The target is a calponin-homology (CH) domain-containing protein from Adineta steineri.

Target sequence: MTSRNVRGGGAMGGGGAAKAGGEQGGNAAANPTTIKERLLAWCQQATQGYQHVNVTNFSSSWADGMAFCALVHHYLPTSINYEALNPKDRRKNFEIAFKAAEDHGCAPLLDVNDMIEMGNKPDWKCVFTYIQSLYKHFVMMPQAMAARAAATQAGSH

Starting binder: DEIDFLIEQLEYVLEKLRKKKSRRAQRFARFIEEALRELEEKKRRGEEISEEEFEIILFLLEIFQEFVEDERDQ

Co-folded model of the target and the binder:
């Protein structure tokens, strides 16, 4: 007669062992649904391959201005001479990135002096608020324009 | 109606931010003014707000309201 305590299934290591990578089902990473997580992923993808840039947050990753330059250069490659940038010239990096974005319609909502004063751990709320405005400009607005143009072209015939 | 809701919430926070003298409050106020202008334009065009844009603005409202409640920022 077999032991029917296969509800050891309830206590079985299967839940823990077979799924060593079976996280607490809470694979929030496999379901990045928060807007903060989605915008971080966007920054990472847009800056992939840029020297001196490794975006992992909305604070220290942006402290030397190189991530801003890379993000803007990714969408506006003629607006910034990325290869000439120096990570140590933080003020210049902020000035270059914010000016390039402003020249192409992004309101100048982040202050260079404040970024310098905040040092190595800038306020993530300030950075995020500016980054989402760039996302709106570079991603959301062009998608809306393309969708309207496609609808108009399809309807005209 | 979603756009009207967001406009009302943003205007409420903007009023509170304008009472603060800090540079951070002034920068956040400028963000809100820009968002309001864009939402009013959508409303004028009869356009709907996307689910993603709605989520972004709700998150920004949370950020701004938290800042307003931390009024002891000098």
């Amino acid at each position: 007669m077999t032991s029917r305590n296969v509800r050891g299934g309830g206590a079985m290591g299967g839940g823990g062992a077979a799924k060593a990578g079976g996280e607490q089902g809470g694979n929030a990473a496999a379901n990045p649904t928060t807007i903060k997580e989605r915008l971080l992923a966007w920054c990472q993808q847009a800056t992939q391959g840029y020297q001196h840039v490794n975006v992992t947050n909305f604070s220290s990753s942006w402290a030397d201005g190189m991530a801003f330059c890379a993000l803007v250069h990714h969408y506006l490659p003629t607006s910034i001479n990325y290869e000439a940038l120096n990570p140590k010239d933080r003020r210049k990096n902020f000035e270059i990135a914010f000016k390039a974005a402003e020249d192409h319609g992004c309101a100048p909502l982040l202050d260079v002096n404040d970024m310098i004063e905040m040092g190595n751990k800038p306020d993530w709320k300030c950075v995020f608020t500016y980054i989402q405005s760039l996302y709106k400009h570079f991603v959301m607005m062009p998608q809306a324009m393309a969708a309207r143009a496609a609808a108009t072209q399809a309807g005209s015939h | 109606d979603e756009i009207d809701f967001l406009i009302e919430q943003l205007e409420y926070v903007l009023e509170k931010l304008r009472k603060k003298k800090s540079r951070r409050a002034q920068r956040f106020a400028r963000f809100i003014e820009e968002a309001l202008r864009e939402l009013e334009e959508k409303k004028r065009r009869g356009e709907e707000i996307s689910e993603e844009e709605f989520e972004i603005i709700l998150f920004l409202l949370e950020i701004f309201q938290e800042f307003v409640e931390d009024e002891r920022d000098q």

Nothing here was measured in a laboratory: all structures and binding effects are computational predictions.

## Mutant 1

The starting binder is the first template, the best design so far. In its second helix, Arg23 forms a salt bridge with target Asp114, and Glu34 grazes target Ala107. Would Arg23Val+Glu34Met help or hurt the interaction?

Result: Hurt, by prediction. Met34 packs against Ala107, but Val23 has no stable contact. The added nonpolar contact may not repay the lost charge pair.

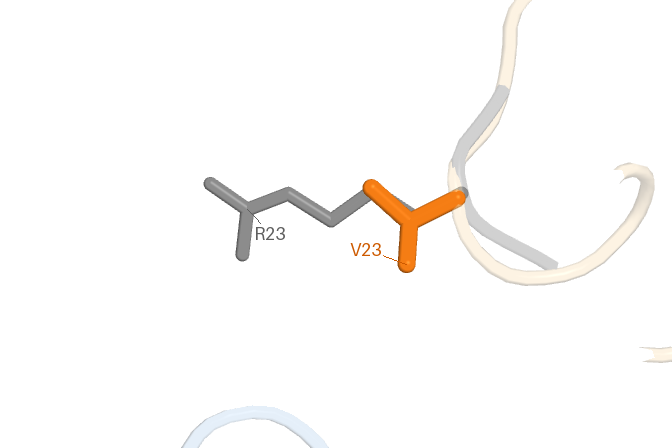
Arg23Val, with the old binder overlaid on the new pose: old side chain gray, new one orange, and no target residue (otherwise blue) near enough to draw. Here and below, any dashes link polar atoms that lie close in one sampled model; the text follows the consensus of the predictions, so the two can differ.

## Mutant 2

Binder Phe31 rests on target Leu109, Thr129 and Tyr130; Phe59, in the third helix, rests on target Ile35, Lys36, Trp124 and Phe128. True or false: Phe31Val+Phe59Leu would boost affinity.

Result: True, predicted affinity rises, and this becomes the template. Val31 keeps only Leu109, Leu59 gives up Trp124, and binder Arg45 now meets target Arg148. Leucine may fit its hydrophobic patch more comfortably, though neither swap is tested alone.

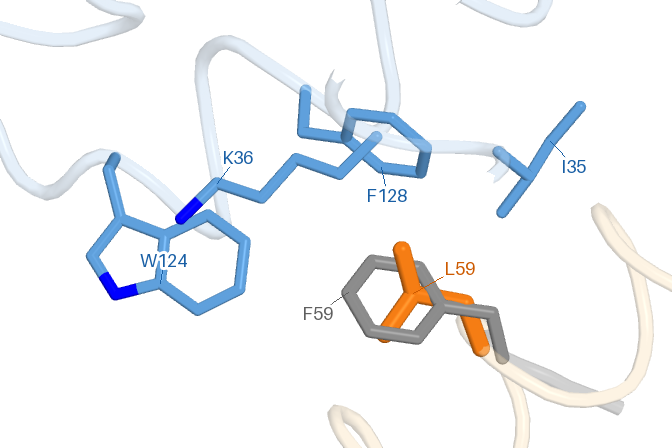
Phe59Leu beside target Ile35, Lys36, Trp124 and Phe128.

## Mutant 3

Binder Arg45 lies against target Arg148 despite their like charges, and Leu60 packs against target Phe128, Thr129 and Gln132. Is Arg45Asp+Leu60Thr a stronger or weaker binder than the template?

Result: Much weaker, as modelled. Asp45 finds no lasting partner, even with its complementary charge. Thr60 hydrogen-bonds to Gln132 but loses leucine's packing, probably a poor exchange.

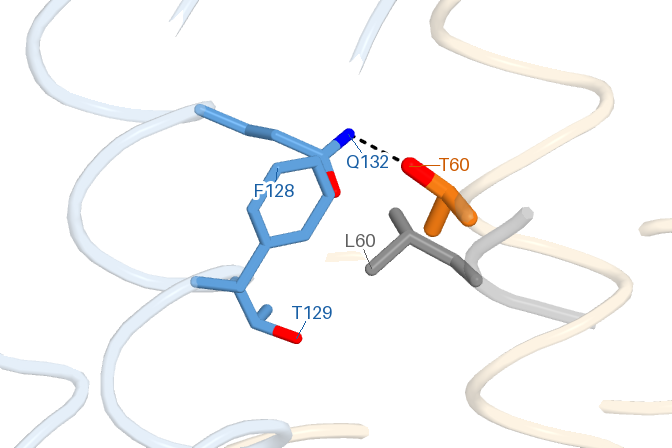
Leu60Thr beside target Phe128, Thr129 and Gln132.

## Mutant 4

Glu47, in a binder loop, packs against target Arg148 and forms a salt bridge with it. With Glu47Tyr, is binding tightened or loosened?

Result: Loosened, the prediction says. Tyrosine still touches Arg148 but cannot pair with its charge, and binder Arg45 stops packing there. The negative charge appears to matter.

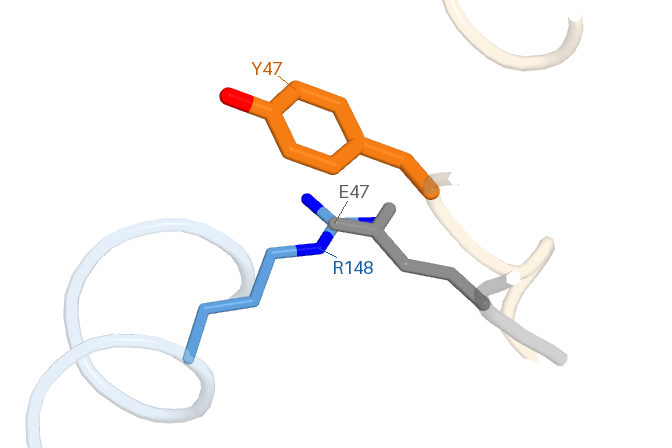
Glu47Tyr beside target Arg148.

## Mutant 5

Binder Arg27 forms a salt bridge with target Asp114, while Glu53 lies against target Met140. Would Arg27Gln+Glu53Asp help or hurt?

Result: It is predicted to hurt badly. No reliable pose emerges, so the new contacts are unknown. Losing the charge at 27 or the reach at 53 could be responsible.

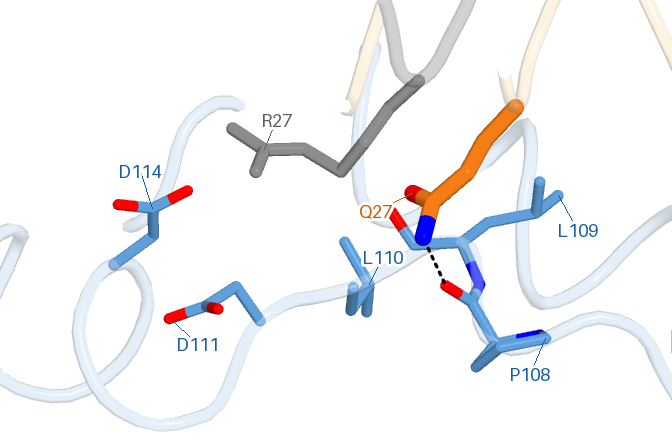
Arg27Gln with target Pro108, Leu109, Leu110, Asp111 and Asp114.

## Mutant 6

Binder Arg24 touches target Cys126 and makes a salt bridge with target Asp123. True or false: Arg24Val would raise affinity.

Result: False; computed affinity stays about level, and the template is kept. Val24 only brushes Cys126, suggesting that the lost salt bridge contributes little.

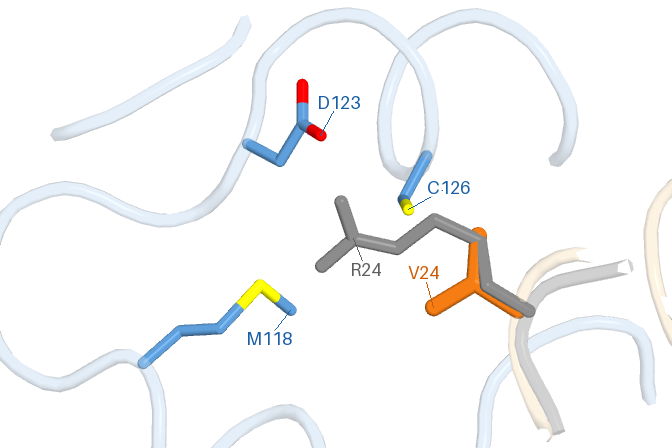
Arg24Val near target Met118, Asp123 and Cys126.

## Mutant 7

Binder Glu34 skims target Ser133 and Lys136, and Phe64 packs against target Thr129. Which better describes Glu34Gln+Phe64Tyr: a stronger binder or a weaker one?

Result: A far weaker one, by prediction. Neither new residue holds a contact. The added hydroxyl at 64 may be hard to accommodate, or the acid near Lys136 may be missed.

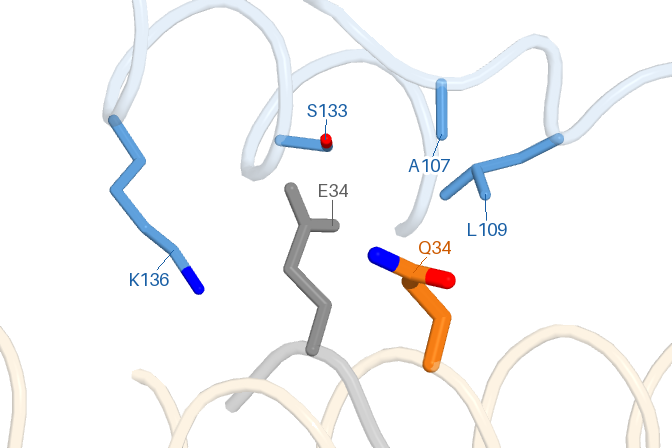
Glu34Gln near target Ala107, Leu109, Ser133 and Lys136.

## Mutant 8

Binder Val31 touches target Leu109, and Glu34 still skims target Ser133 and Lys136. Does Val31Met+Glu34Asp tighten or loosen binding?

Result: Modelled binding loosens. Met31 adds target Thr129, but the shorter Asp34 loses touch and binder Glu38 stops packing against Lys136. Every mutant replacing Glu34 has fared worse, hinting that it matters, although each includes another swap.

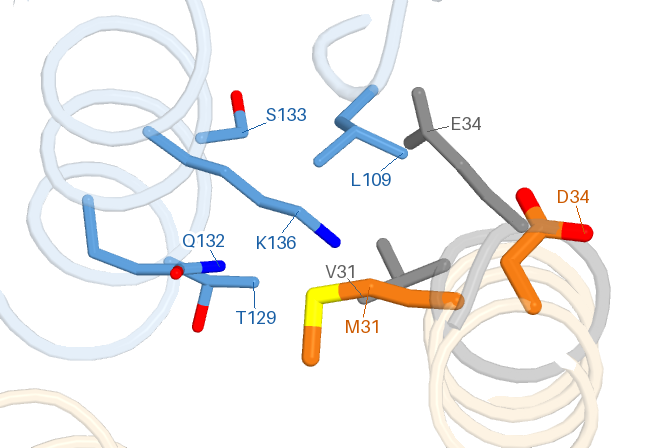
Val31Met+Glu34Asp with target Leu109, Thr129, Gln132, Ser133 and Lys136.

## Mutant 9

Binder Val31 packs only against target Leu109. Would Val31Tyr help or hurt?

Result: Help, according to the prediction, and it becomes the template. Tyr31 spans target Ala107, Leu109 and Ser133 and hydrogen-bonds to target Gln132. A ring tipped with a hydroxyl seems suited to this partly polar surface. Binder Arg24 also switches from target Asp123 to Asp114.

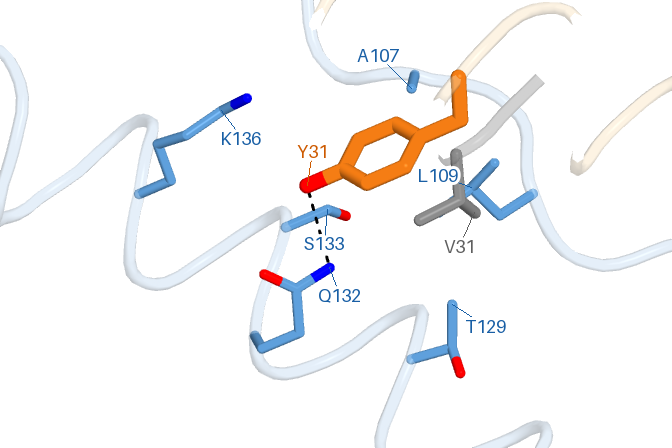
Val31Tyr among target Ala107, Leu109, Thr129, Gln132, Ser133 and Lys136.

## Mutant 10

Binder Glu52 makes a salt bridge with target Arg38 and a hydrogen bond with target Tyr135; Leu59 contacts target Ile35 and Phe128. True or false: Glu52Phe+Leu59Phe would boost affinity.

Result: False; predicted affinity falls sharply. Phe52 trades polar bonds for packing against Ile35, Arg38 and Tyr135, while Phe59 leaves Ile35 for target Trp124. The ring at 59 may be too bulky, which would fit mutant 2.

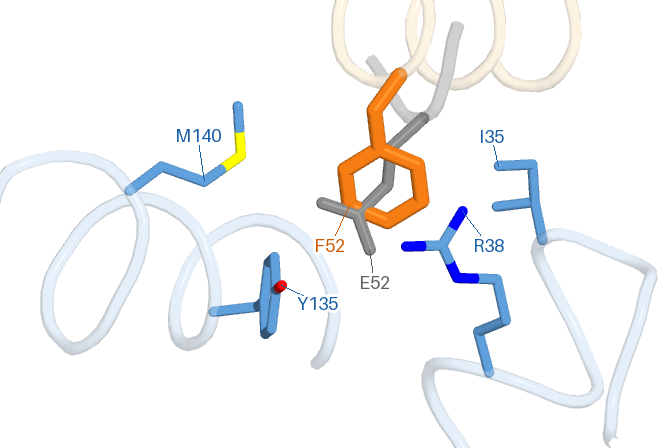
Glu52Phe beside target Ile35, Arg38, Tyr135 and Met140.

## Mutant 11

Binder Arg24 pairs with target Asp114 and touches Cys126, while binder Arg27 now pairs with target Asp111. Is Arg24Val+Arg27Met a stronger binder or a weaker one?

Result: Far weaker, as computed. The pose shifts and both salt bridges vanish, although binder Arg23 picks up Asp114. Met27 settles against target Leu109, Cys126, Thr129 and Tyr130. Since Val24 was tolerated on an earlier template, losing Arg27, or both arginines together, is the likelier cause.

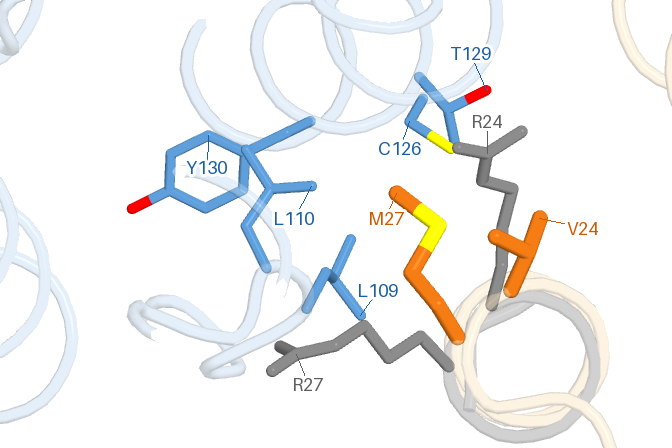
Arg24Val+Arg27Met, with the old binder overlaid on the new pose, near target Leu109, Leu110, Cys126, Thr129 and Tyr130.

## Mutant 12

Binder Phe28 grazes target Thr129, and Glu52 bonds with target Arg38 and Tyr135. With Phe28Tyr+Glu52Phe, is binding tightened or loosened?

Result: Tightened, in the model, making this the template. Tyr28 packs against target Leu109 and Thr129; Phe52 covers target Ile35, Arg38, Leu39 and Tyr135. Broader packing at either site could explain the gain. Phe52 is evidently acceptable, which casts more suspicion on Phe59 in mutant 10.

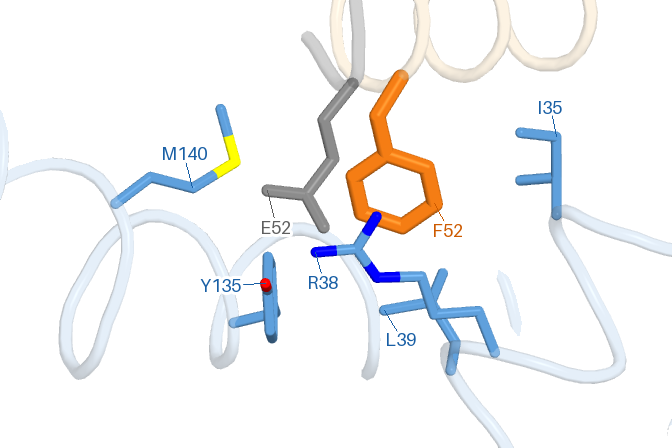
Glu52Phe among target Ile35, Arg38, Leu39, Tyr135 and Met140.

## Mutant 13

Binder Tyr28 rests on target Leu109 and Thr129, and Glu47 pairs with target Arg148. Would Tyr28Phe+Glu47Asp help or hurt?

Result: Hurt, and by a large predicted margin. Phe28 makes only glancing contact with Thr129, and Asp47 loses Arg148. Aspartate keeps the charge but apparently lacks the reach; both swaps may contribute.

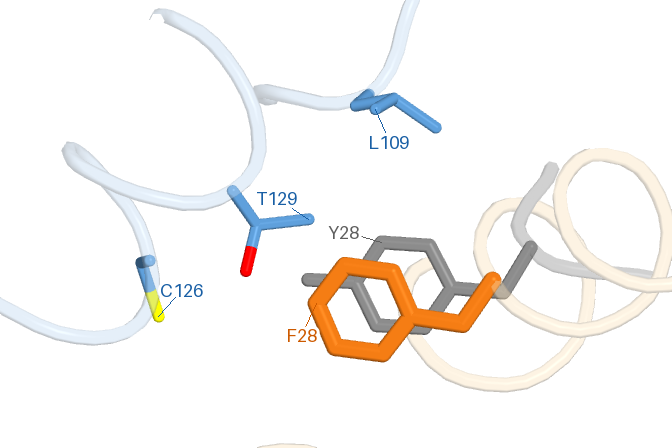
Tyr28Phe beside target Leu109, Cys126 and Thr129.

## Mutant 14

Binder Leu59 now lies against target Lys36 and Phe128. True or false: Leu59Val would increase affinity.

Result: False; expected affinity is about level, and Leu59 stays. The pose shifts, with Val59 touching target Ile35 and Phe128 and binder Phe52 reaching target Met140. This adjustment may make up for the smaller side chain.

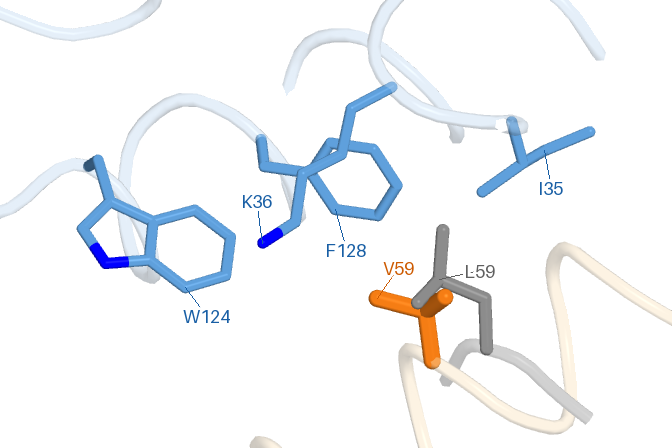
Leu59Val beside target Ile35, Lys36, Trp124 and Phe128.

## Mutant 15

Binder Phe52 covers target Ile35, Arg38, Leu39 and Tyr135, while Ile56 touches target Gln132. Does Phe52Glu+Ile56Leu make a stronger binder or a weaker one?

Result: Neither; predicted binding is comparable, so the template stands. Glu52 regains its bonds to Arg38 and Tyr135. Leu56 spreads across target Ile35, Leu39, Phe128, Gln132 and Met140, perhaps replacing the packing the ring supplied.

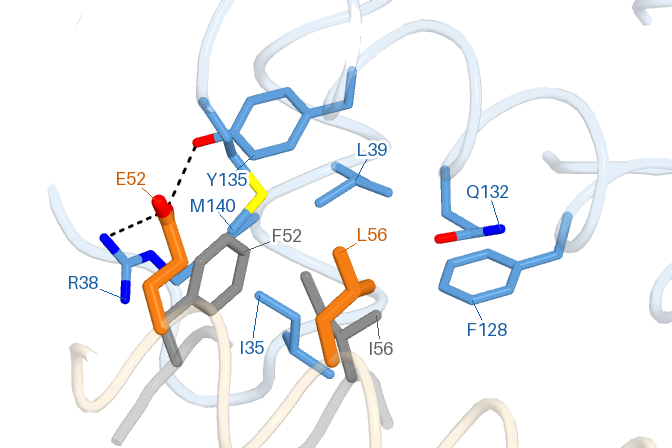
Phe52Glu+Ile56Leu with target Ile35, Arg38, Leu39, Phe128, Gln132, Tyr135 and Met140.

## Mutant 16

Binder Glu53, in the third helix, leans on target Met140. With Glu53Gly, is binding tightened or loosened?

Result: Greatly loosened, by prediction. Gly53 scarcely reaches Met140, and binder Arg27 loses a hydrogen bond to the backbone of target Pro108. Glycine removes the side chain's packing and probably destabilizes the helix too.

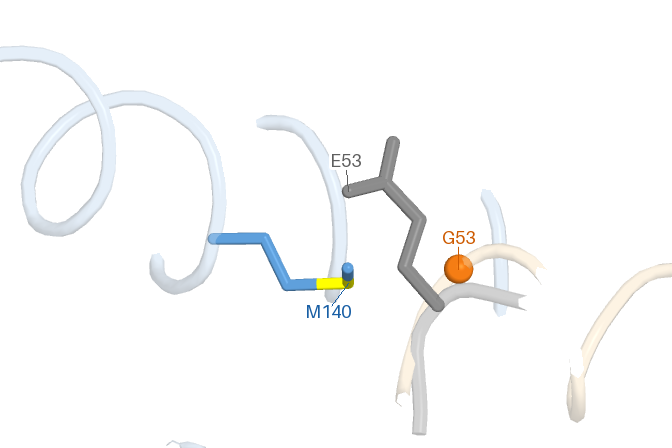
Glu53Gly beside target Met140.

## Mutant 17

Binder Glu41, in the second helix, only brushes target Arg148. Would Glu41Asp help or hurt?

Result: Neither, really, as modelled, and Glu41 stays. Asp41 makes the same faint contact, so length seems unimportant at this peripheral position.

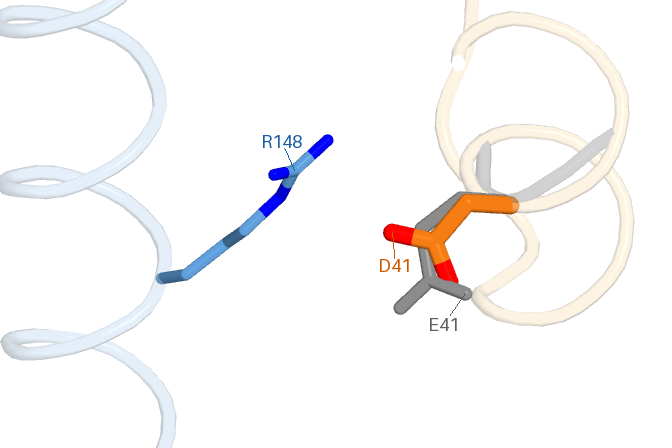
Glu41Asp, with the old binder overlaid on the new pose, near target Arg148.

## Mutant 18

Binder Phe52 packs against target Ile35, Arg38, Leu39 and Tyr135, and Leu60 against target Thr129 and Gln132. True or false: Phe52Glu+Leu60Gln would boost affinity.

Result: False; computed affinity drops steeply. Glu52 holds only Tyr135, and Gln60 only Gln132. Because Glu52 is tolerated in other designs and Thr60 also accompanied a large loss, a polar residue at 60 is the main suspect.

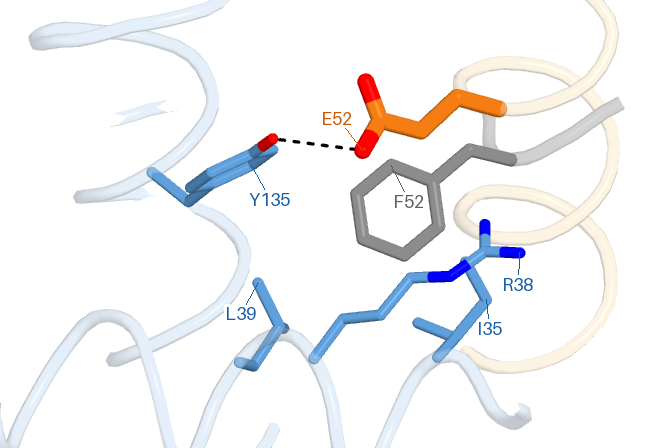
Phe52Glu beside target Ile35, Arg38, Leu39 and Tyr135.

## Mutant 19

Binder Leu59 touches target Lys36 and Phe128, while Phe67 has no lasting target contact. Is Leu59Glu+Phe67Tyr a stronger or weaker binder?

Result: Neither; it is predicted to bind about equally, and the template is kept. Glu59 packs against target Ile35 and Phe128 and forms a salt bridge with Lys36, which may offset its polarity. Tyr67 also finds no steady partner.

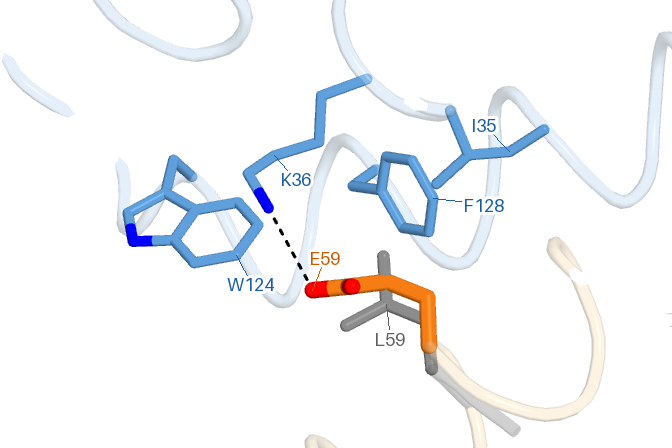
Leu59Glu beside target Ile35, Lys36, Trp124 and Phe128.

## What the predictions favor

The best design is mutant 12, which differs from the start by Phe28Tyr+Phe31Tyr+Glu52Phe+Phe59Leu. It has a confidently modelled interface and is predicted to bind far better than the starting binder.

Final binder: DEIDFLIEQLEYVLEKLRKKKSRRAQRYARYIEEALRELEEKKRRGEEISEFEFEIILLLLEIFQEFVEDERDQ

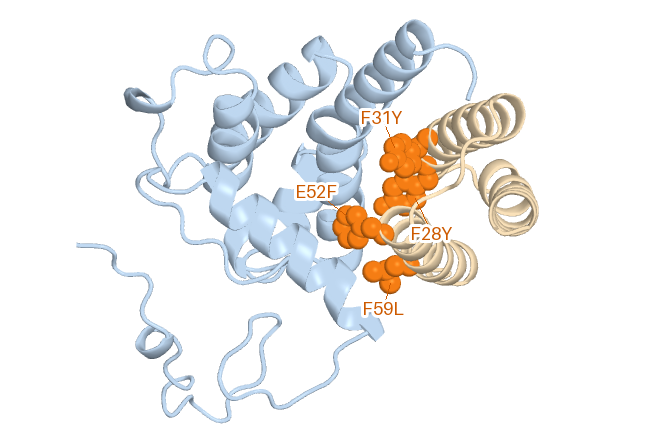
The final complex, with the target pale blue, the binder pale orange and side chains changed from the start as orange spheres.

On the binder's second helix, the predictions favor tyrosine at 31, which in the final model packs around target Leu109 and hydrogen-bonds to target Gln132 and Lys136. Tyrosine also appears useful at 28, though it is never changed alone. Binder Arg27, near the target's acidic Asp111 and Asp114, seems worth keeping, and so, more tentatively, does Glu34. Binder Glu38 pairs with target Lys136 throughout the start and final models, and loop position 47 favors glutamate, with the charge and length to pair with target Arg148.

On the third helix, the predictions favor hydrophobic Leu60 and Phe64 against target Thr129, judging from paired swaps; binder Ile63, never varied, covers target Trp124, Lys125 and Phe128. Position 59 accepts leucine, valine or glutamate beside target Phe128. Position 52 can use either phenylalanine's packing or glutamate's polar bonds at target Arg38 and Tyr135, while Glu53 supplies contact with target Met140.

The predictions argue against shortening binder Glu47 or Glu53, placing polar residues at 60, removing Arg27 and, probably, putting a bulky ring at 59.